Lecture notes: changing a nanobody against a bacterial translational repressor, one trial at a time

Target, the cytotoxic translational repressor of a toxin-antitoxin stability system, from Bacteria candidate phyla (possibly one domain of it): MDKIEKFLAKLTAKERELVATLIRRAICGDLNGLDVKKLKGFGGLYRIRDGKIRVVFEKVDPVNKIVNVDFRDRVYKNL
Starting binder, a nanobody of 125 residues: QVQLVESGGGLVQTGGSLRLSCAASGRLYYLEDIGWFRQAPGKEREFVSSIRTFGGSTFYANSVKGRFTISRDNAKNTVYLQMNSLKAEDTAVYYCAARWIGPGDPRNPENMNYWGQGTQVTVSS

Modelled complex:
């Protein structure tokens, strides 16, 4: 099973809807109002922060690539 | 990248019910919608129903409105089609299909990126 899908499967229904919305926004580049930072030293990686949730994505065309989703520091493991 | 596996087809009498399942696996977070199409012998594949992966909006072909209900269990990554008040005209191979995030009409089979192998539904009197 895909690693991100495993993470999503462990969430409550409400948490999954929130995280799925963040993932879709990242894929589409809809970042207004989100807490987004560029990750230093990773060349083109960005992170959305919402509470304990982190979404790491790469800005590429035509849609952004989701790299990892996890809680806080765990999202950065094995980047 | 995405695999779709249908189940639940079979033989049922007119007025009866069946529930189809579509088990989805892979990178599902890139999908815009998952839905159902059907194809009767000698006919083109036609839209039945779909559900948005984000927000859960549902859509139905006019021929099935009020009789069919699409739903999704996100914990199991499974989409269901509850088919009630079945008619002979509903006899077909039913296909699960999924579309990537992007523009396009989910009712058009040419916009679907992934297809299951299909499950036969036969409605007899």
């Amino acid at each position: 099973m895909d690693k991100i899908e495993k993470f999503l499967a462990k969430l409550t229904a409400k948490e999954r809807e929130l995280v799925a919305t963040l993932i879709r926004r990242a894929i589409c580049g809809d970042l207004n109002g989100l807490d987004v930072k560029k990750l230093k030293g990773f060349g083109g990686l960005y992170r959305i922060r919402d509470g304990k949730i982190r979404v790491v994505f790469e800005k590429v065309d035509p849609v952004n690539k989701i790299v990892n989703v996890d809680f806080r520091d765990r999202v950065y493991k094995n980047l | 990248q995405v695999q779709l596996v249908e189940s639940g087809g079979g033989l049922v009498q007119t007025g009866g019910s069946l529930r189809l399942s579509c088990a989805a696996s892979g990178r599902l977070y890139y999908l815009e919608d998952i839905g159902w199409f059907r194809q009767a012998p000698g006919k083109e594949r036609e839209f039945v129903s779909s559900i948005r992966t984000f927000g859960g909006s549902t859509f139905y072909a006019n021929s099935v409105k009020g009789r069919f209900t699409i739903s999704r269990d996100n914990a199991k990554n499974t989409v269901y089609l509850q088919m009630n008040s079945l008619k002979a005209e509903d006899t077909a191979v039913y296909y699960c299909a999924a579309r990537w995030i992007g523009p396009g009409d989910p009712r058009n089979p040419e916009n679907m990126n992934y297809w299951g192998q299909g499950t036969q539904v036969t409605v007899s009197s």

Residues in both chains were numbered straight along the sequences shown, not by an antibody scheme. The starting binder sat mainly on the target's helices. From CDR1, binder R27 formed a salt bridge with target D2, L28 made a backbone hydrogen bond to target E5, and Y29 lay against target D2, I4, E5 and I23. Binder Y30 rested on target I27 and hydrogen-bonded to the backbone of target I66, a strand residue. Binder E32 paired with target R24. CDR2 contributed F54, against target A20 and R24, and CDR3 contributed I101, against target I27. The site was thus a greasy surface with charges around it.

The structures and the verdicts below are a model's estimates, not laboratory measurements. "The baseline" means the best design so far, and each trial was compared with it. Try to guess each outcome from the change before reading on.

Trial 1. The changes were G26V/Y30F/E32Q, all in CDR1. In the baseline, G26 only grazed target D2 and E5, Y30 lay on target I27 and hydrogen-bonded to the backbone of I66, and E32 held a salt bridge with target R24. The binder bearing G26V/Y30F/E32Q was predicted to engage the target less tightly than the baseline did, so the baseline stood. The model gave no reliable placement for the variant, so its new contacts could not be read. One likely factor is that glutamine is neutral and cannot form the salt bridge with R24, but the three changes were not separated.

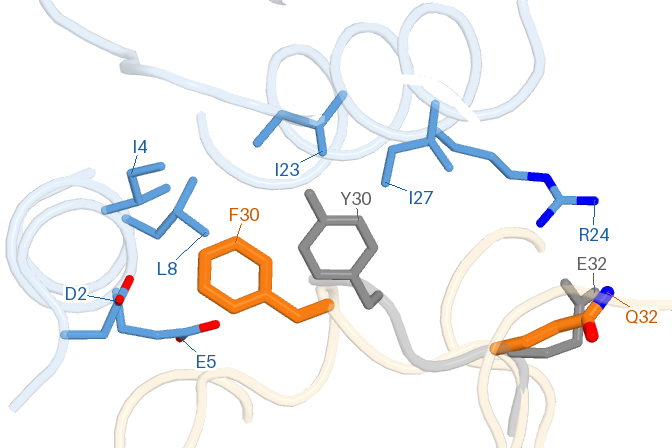
Close-up of Y30F and E32Q laid onto the earlier design's pose, with the old side chains gray, the new ones orange and target residues, including I4, R24 and I27, blue. Throughout, dashed lines are the polar contacts of just the one model drawn; the discussion ignores those that don't recur across predictions.

Trial 2. The changes were E32D/F54L/G55M. Binder E32 paired with target R24, F54 lay against target A20 and R24, and G55 had only a slight contact with target E17. E32D/F54L/G55M left the nanobody a stronger binder by prediction, and all three changes were carried into the new baseline. D32 kept the salt bridge with R24, L54 now sat against A20 and T21, and M55 gained a real contact with E17. Binder Y29 also reached target L8. The added contact from M55 and Y29 may have helped, though no single change can take the credit.

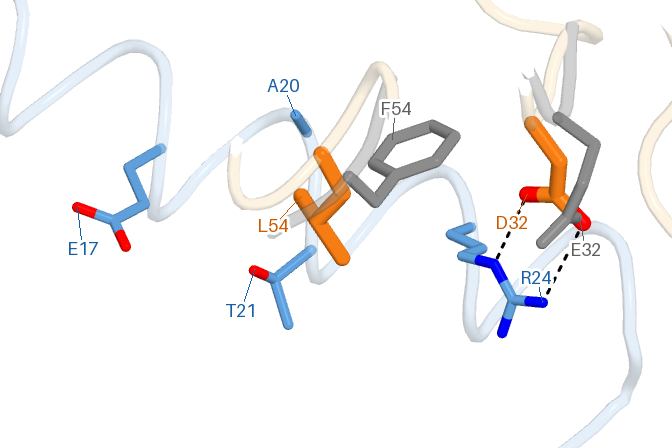
Close-up of F54L and E32D, with target residues E17, A20, T21 and R24.

Trial 3. The single change was L54A, in CDR2. In the baseline, L54 rested on target A20 and T21. So, the L54A variant versus the baseline: it was predicted to bind far weaker, and the baseline stood. The model no longer placed the binder with any confidence, which leaves no new contacts to describe. Alanine is much smaller than leucine and offers less greasy surface to A20 and T21, a probable reason for the loss. Since nothing else changed, the effect belongs to position 54.

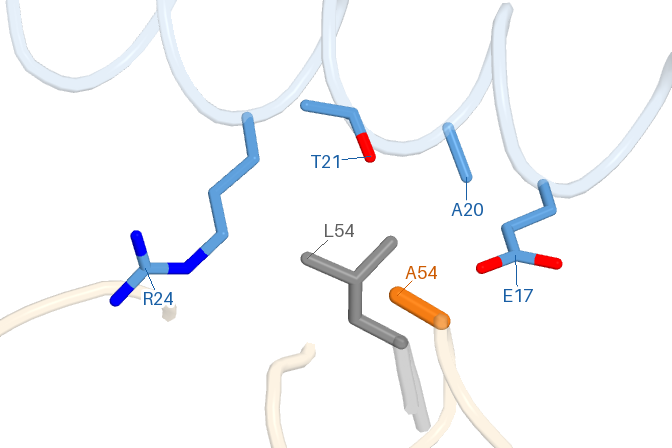
Close-up of L54A, with target residues E17, A20, T21 and R24.

Trial 4. The changes were Y29R/R52Y/L54A. Binder Y29 touched target D2, I4, E5, L8 and I23, with a hydrogen bond to D2 and a backbone hydrogen bond to E5. Binder R52 sat close to target R24, two like charges near each other, and L54 lay on A20 and T21. Basically, Y29R/R52Y/L54A pushed predicted binding far downward, and the baseline was kept. No trustworthy pose came out. L54A had already done as badly alone, so it probably accounts for much of this. The trial therefore says little about R52Y, even though that change removed a like charge.

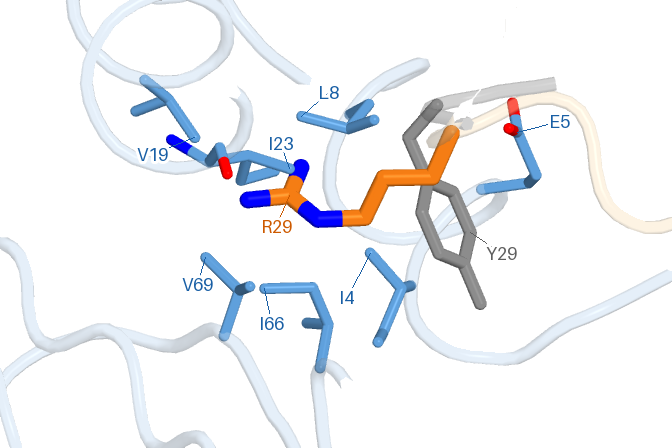
Close-up of Y29R laid onto the earlier design's pose, with target residues including I4, E5, L8, I23 and I66.

Trial 5. The changes were Y29L/Y30I/L54T. Y29 and L54 had the contacts described in trial 4, while binder Y30 lay on target I27 and hydrogen-bonded to the backbone of I66. Binding was evaluated for Y29L/Y30I/L54T, which by prediction hurt it badly, and the baseline did not move. The variant's position on the target was left unresolved. Threonine is smaller and more polar than leucine, so a weakened contact at A20 and T21 is a fair guess. Both CDR1 positions also lost an aromatic ring, and the trial cannot divide the blame.

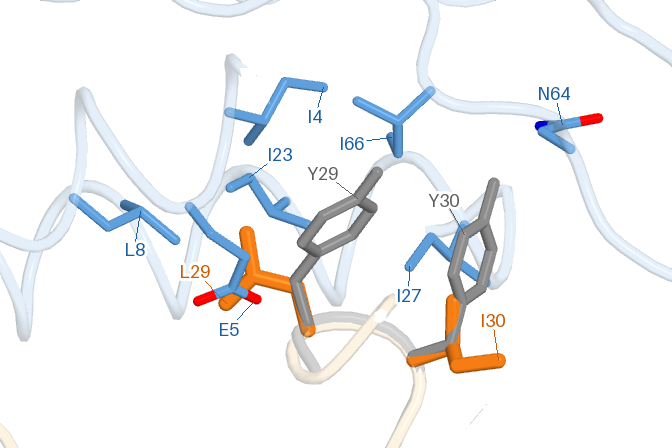
Close-up of Y29L and Y30I laid onto the earlier design's pose, with target residues including I4, E5, I23, I27 and I66.

Trial 6. The single change was L28R, in CDR1. Binder L28 lay against target E5 and made a backbone hydrogen bond to it. Note: L28R was expected to weaken the complex with the target severely, so the baseline stood. Here the contacts could be read, and they looked good: R28 kept the backbone hydrogen bond and the contact with E5, and added a salt bridge to the same residue. The contacts do not explain the result. The lesson is that an extra salt bridge on paper does not guarantee a better prediction.

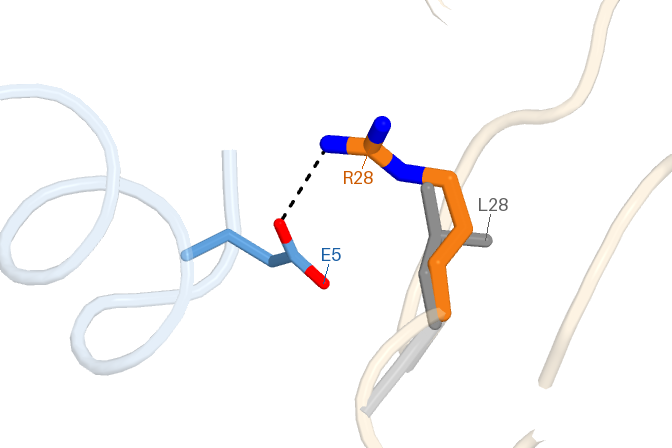
Close-up of L28R, with target residue E5.

Trial 7. The single change was W100E, in CDR3. In the baseline, W100 made only a marginal contact with target V63, a loop residue. The binder bearing W100E was predicted to engage the target more tightly than the baseline did, and E100 was carried forward. The new glutamate had no lasting contact with the target, so the gain did not come from a visible new interaction. Perhaps a large greasy side chain that found so little to touch was a poor use of the position, but the contacts alone do not settle it.

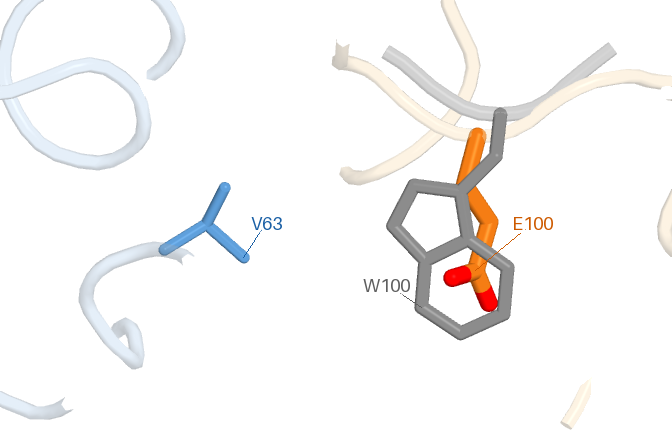
Close-up of W100E, with target residue V63.

Trial 8. The changes were R27K/Y30R/R52A. Binder R27 held a salt bridge with target D2, Y30 lay on target I27 and I66 with a hydrogen bond to the backbone of I66, and R52 still sat near the like charge of target R24. R27K/Y30R/R52A left the nanobody a stronger binder by prediction, and all three changes joined the baseline. Yet contacts were lost: K27 only brushed D2 and E5, R30 had little hold on I27, A52 had no lasting contact, and Y29 let go of D2 and L8. Relief of the repulsion between R52 and R24 is one possible reason, but the changes were never tested apart.

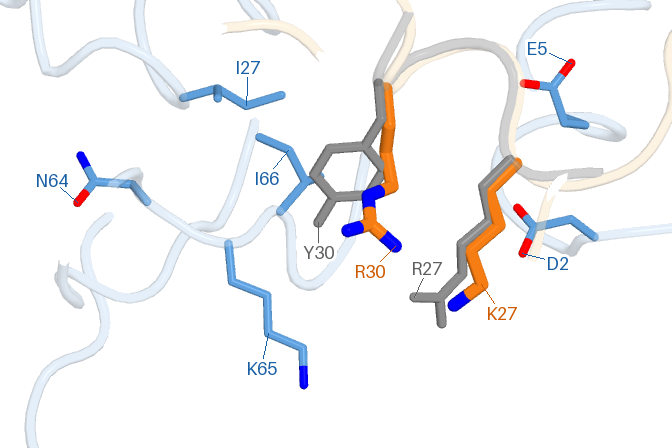
Close-up of Y30R and R27K, with target residues including D2, E5, I27 and I66.

Trial 9. The changes were Y29N/D32L/I101F. In the new baseline, Y29 lay against target I4, E5, I23 and I66 and kept its backbone hydrogen bond to E5. Binder D32 paired with target R24, and I101 rested on R24 and I27. So, the Y29N/D32L/I101F variant versus the baseline: it was predicted to bind far weaker, and the baseline was retained. The model could not settle on a pose. Leucine has no charge with which to pair with R24, and asparagine has no ring to set against the isoleucines; either loss could have contributed.

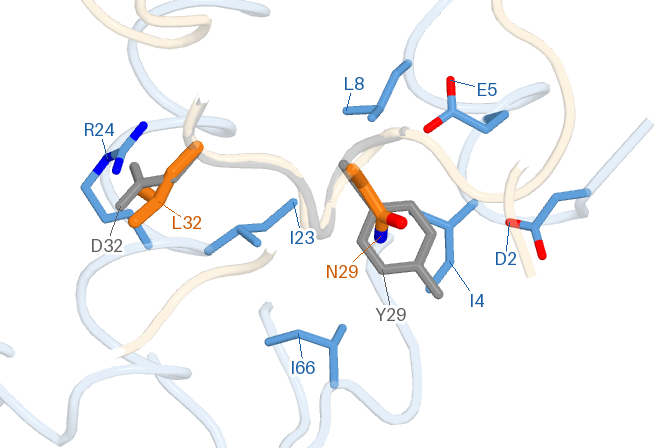
Close-up of Y29N and D32L laid onto the earlier design's pose, with target residues including I4, E5, I23, R24 and I66.

Trial 10. The single change was Y29R, seen in trial 4 but now alone. Binder Y29 touched target I4, E5, I23 and I66, with its backbone hydrogen bond to E5. Basically, Y29R pushed predicted binding far downward, and the baseline stood. No dependable placement was found. Arginine could in principle attract E5, but it also puts a positive charge where tyrosine had met three isoleucines, which is the likelier source of trouble. This time the loss can be assigned to position 29.

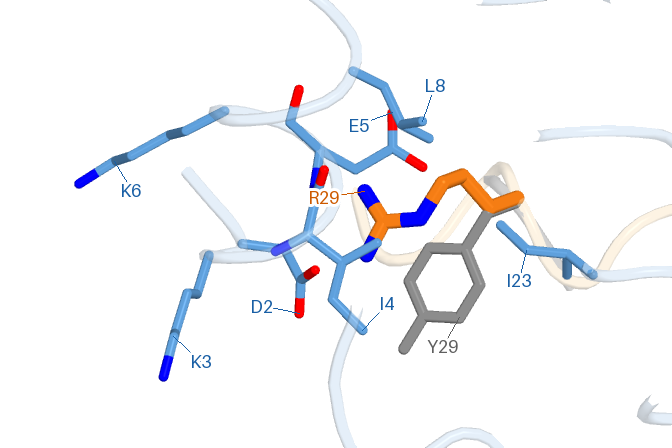
Close-up of Y29R laid onto the earlier design's pose, with target residues including D2, I4, E5, L8 and I23.

Trial 11. The changes were L28Y/D32E/L54N. Binder L28 lay on target E5 with a backbone hydrogen bond, D32 paired with target R24, and L54 rested on A20 and T21. Binding was evaluated for L28Y/D32E/L54N, which by prediction hurt it badly, and the baseline was unchanged. Again the new contacts were too uncertain to read. Asparagine is polar where leucine was greasy, so position 54 is a reasonable suspect. Glutamate keeps the negative charge at 32, and the starting binder had used it there, so D32E seems a less obvious culprit.

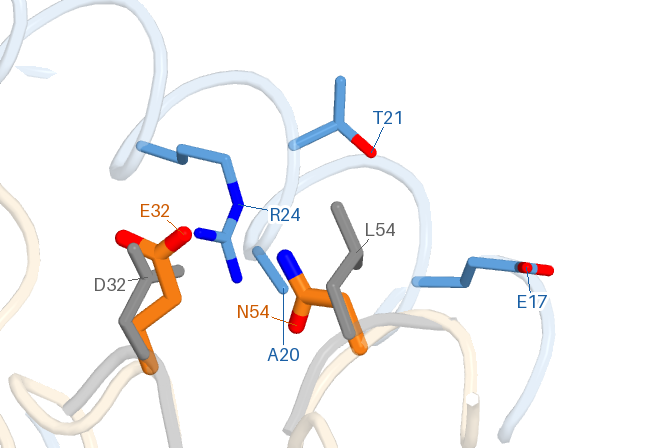
Close-up of L54N and D32E laid onto the earlier design's pose, with target residues E17, A20, T21 and R24.

Trial 12. The changes were L28H/D32H/I101E. Binder L28 touched target E5, D32 held the salt bridge with R24, and I101 lay on R24 and I27. Note: L28H/D32H/I101E was expected to weaken the complex with the target severely, and the baseline remained in place. The variant had no well-defined pose. Histidine does not carry the negative charge that aspartate offered R24, which probably cost something. Glutamate at 101 might have suited R24 but is a poor match for I27, and the trial cannot rank these effects.

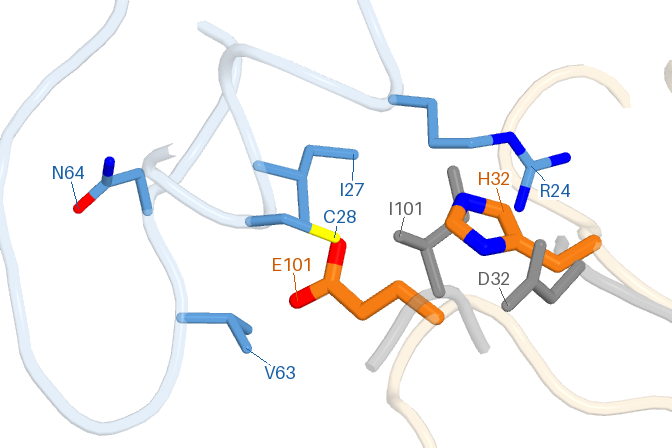
Close-up of I101E and D32H laid onto the earlier design's pose, with target residues including R24, I27 and V63.

Trial 13. The changes were Y29F/L54F/I101P. Binder Y29 lay against target I4, E5, I23 and I66, L54 against A20 and T21, and I101 against R24 and I27. L54F restored the residue found in the starting binder. The binder bearing Y29F/L54F/I101P was predicted to engage the target far less tightly than the baseline did, so nothing was carried forward. The model offered no firm placement. All three replacements are largely greasy, so lost greasiness is not an obvious cause. Proline, which stiffens a backbone, may have disturbed CDR3, but that is only a guess.

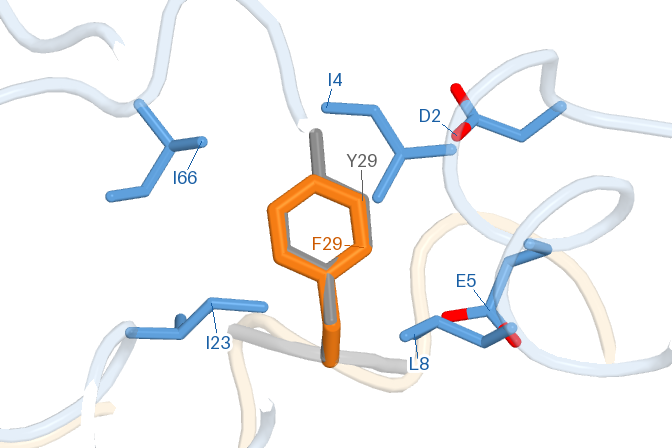
Close-up of Y29F laid onto the earlier design's pose, with target residues including I4, E5, I23 and I66.

Trial 14. The single change was G102E, in CDR3. Binder G102 had only a faint contact with target V63. G102E left the nanobody a far weaker binder by prediction, and the baseline stood. The pose became too uncertain to interpret. Glycine has no side chain and gives a loop unusual freedom, whereas glutamate is bulky and charged; a disturbed CDR3 is therefore a plausible reason. A residue with little contact of its own can still matter.

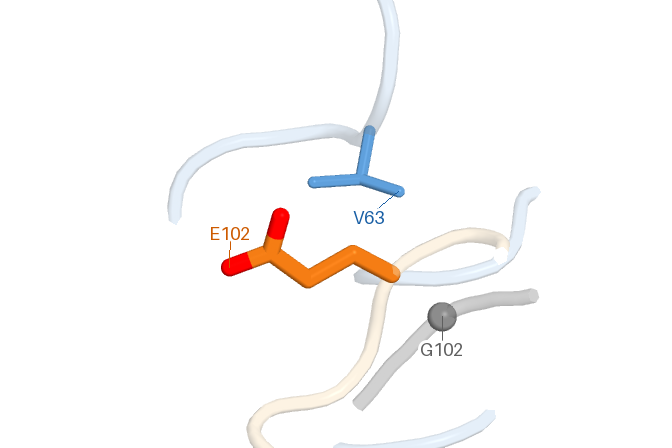
Close-up of G102E, with target residue V63.

Trial 15. The changes were L28I/T53Q/P103F. Binder L28 lay on target E5 and made its backbone hydrogen bond there, while T53 and P103 had no lasting contact with the target. So, the L28I/T53Q/P103F variant versus the baseline: it was predicted to bind far weaker, and the baseline was kept. No convincing pose emerged. Isoleucine is about as greasy as leucine, so a loss of greasiness at 28 is an unlikely explanation. The earlier contacts do not show which change did the damage.

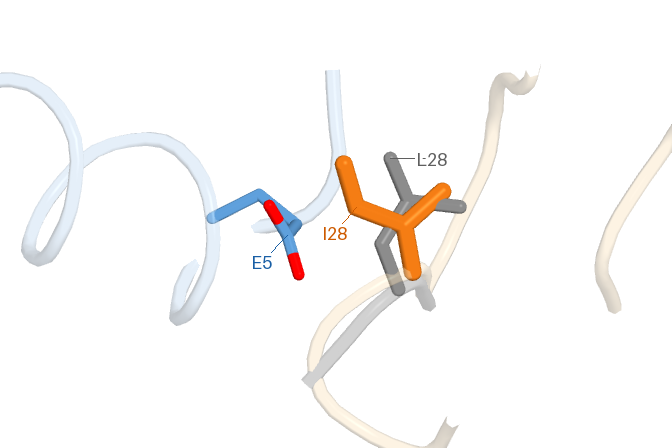
Close-up of L28I laid onto the earlier design's pose, with target residue E5.

Trial 16. The changes were L28F/Y29D/I101L. Binder L28 touched target E5, Y29 met I4, E5, I23 and I66, and I101 lay on R24 and I27. Basically, L28F/Y29D/I101L pushed predicted binding far downward, leaving the baseline as it was. The model did not commit to a placement. Aspartate brings a negative charge close to the like charge of E5 and gives up the ring that faced the isoleucines, which makes Y29D the most natural suspect, though not a proven one.

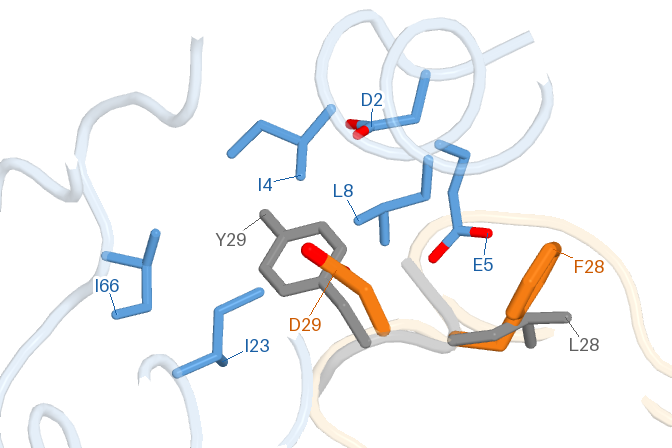
Close-up of Y29D and L28F laid onto the earlier design's pose, with target residues including I4, E5, I23 and I66.

Trial 17. The single change was L54Q. Binder L54 rested on target A20 and T21. Binding was evaluated for L54Q, which by prediction hurt it badly, and the baseline stood. The variant could not be placed reliably. Glutamine is longer than alanine but polar, so size alone does not seem to be enough here; greasy character probably matters too. As in trial 3, the effect can be pinned on position 54.

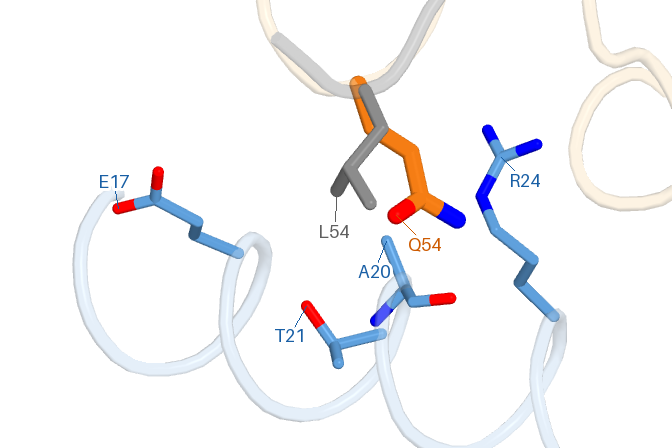
Close-up of L54Q laid onto the earlier design's pose, with target residues E17, A20, T21 and R24.

Trial 18. The changes were Y29K/R30F/L54D. Binder Y29 lay against target I4, E5, I23 and I66, R30 only skimmed I27, and L54 sat on A20 and T21. Note: Y29K/R30F/L54D was expected to weaken the complex with the target severely, so the baseline was retained. Its pose, too, was unresolved. Charged side chains replaced greasy contact at both 29 and 54, a likely cause given how poorly Y29R and L54Q had done alone. R30F cannot be judged from this trial.

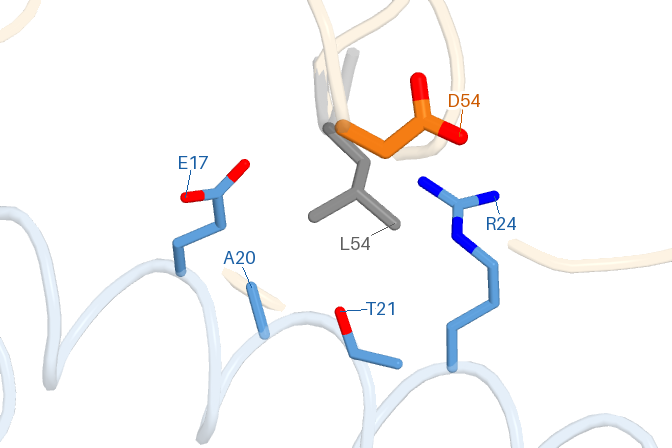
Close-up of L54D laid onto the earlier design's pose, with target residues E17, A20, T21 and R24.

The overall best was therefore the baseline set in trial 8, carrying R27K/Y30R/E32D/R52A/F54L/G55M/W100E relative to the start. It was predicted to bind far better than the starting binder, with moderate confidence in its interface.

Final binder: QVQLVESGGGLVQTGGSLRLSCAASGKLYRLDDIGWFRQAPGKEREFVSSIATLMGSTFYANSVKGRFTISRDNAKNTVYLQMNSLKAEDTAVYYCAAREIGPGDPRNPENMNYWGQGTQVTVSS

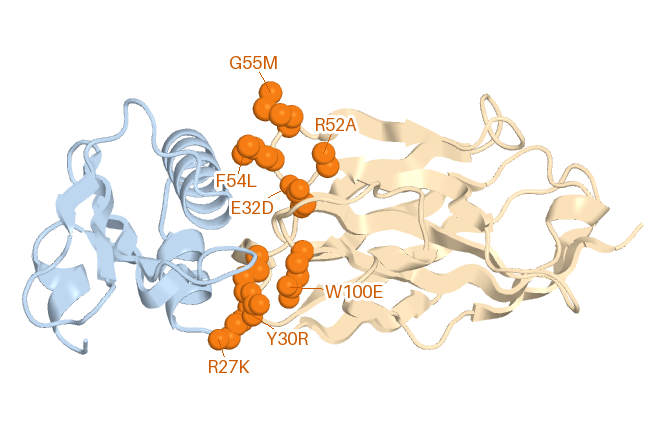
The whole final complex, with the target pale blue, the binder pale orange and the side chains that differ from the start shown as orange spheres.

What this target wants from a binder, as far as the predictions go, is a small greasy core with a well-placed negative charge beside it. Binder position 54 favored leucine against target A20 and T21. Alanine and glutamine each failed alone, and every other replacement failed in company. Position 29 favored tyrosine against target I4, E5, I23 and I66; arginine failed there alone, and no substitute succeeded in any combination.

Position 32 favored an acid to pair with target R24. Aspartate was in the best design and glutamate in the start, while neutral or histidine replacements appeared only in losing groups. Leucine at 28 is worth keeping beside target E5, since arginine failed alone despite its added salt bridge, for reasons the contacts do not show. Isoleucine at 101, against R24 and I27, is also the cautious choice, though it was never tested singly.

Away from this core, the predictions favored glutamate over tryptophan at 100 and glycine over glutamate at 102, each tested alone. Lysine at 27, arginine at 30, alanine at 52 and methionine at 55 came in with winning groups, so their separate worth is unknown. The things to avoid are polar or shortened side chains at 54, a positive charge at 29, and the assumption that more contacts always mean a better binder.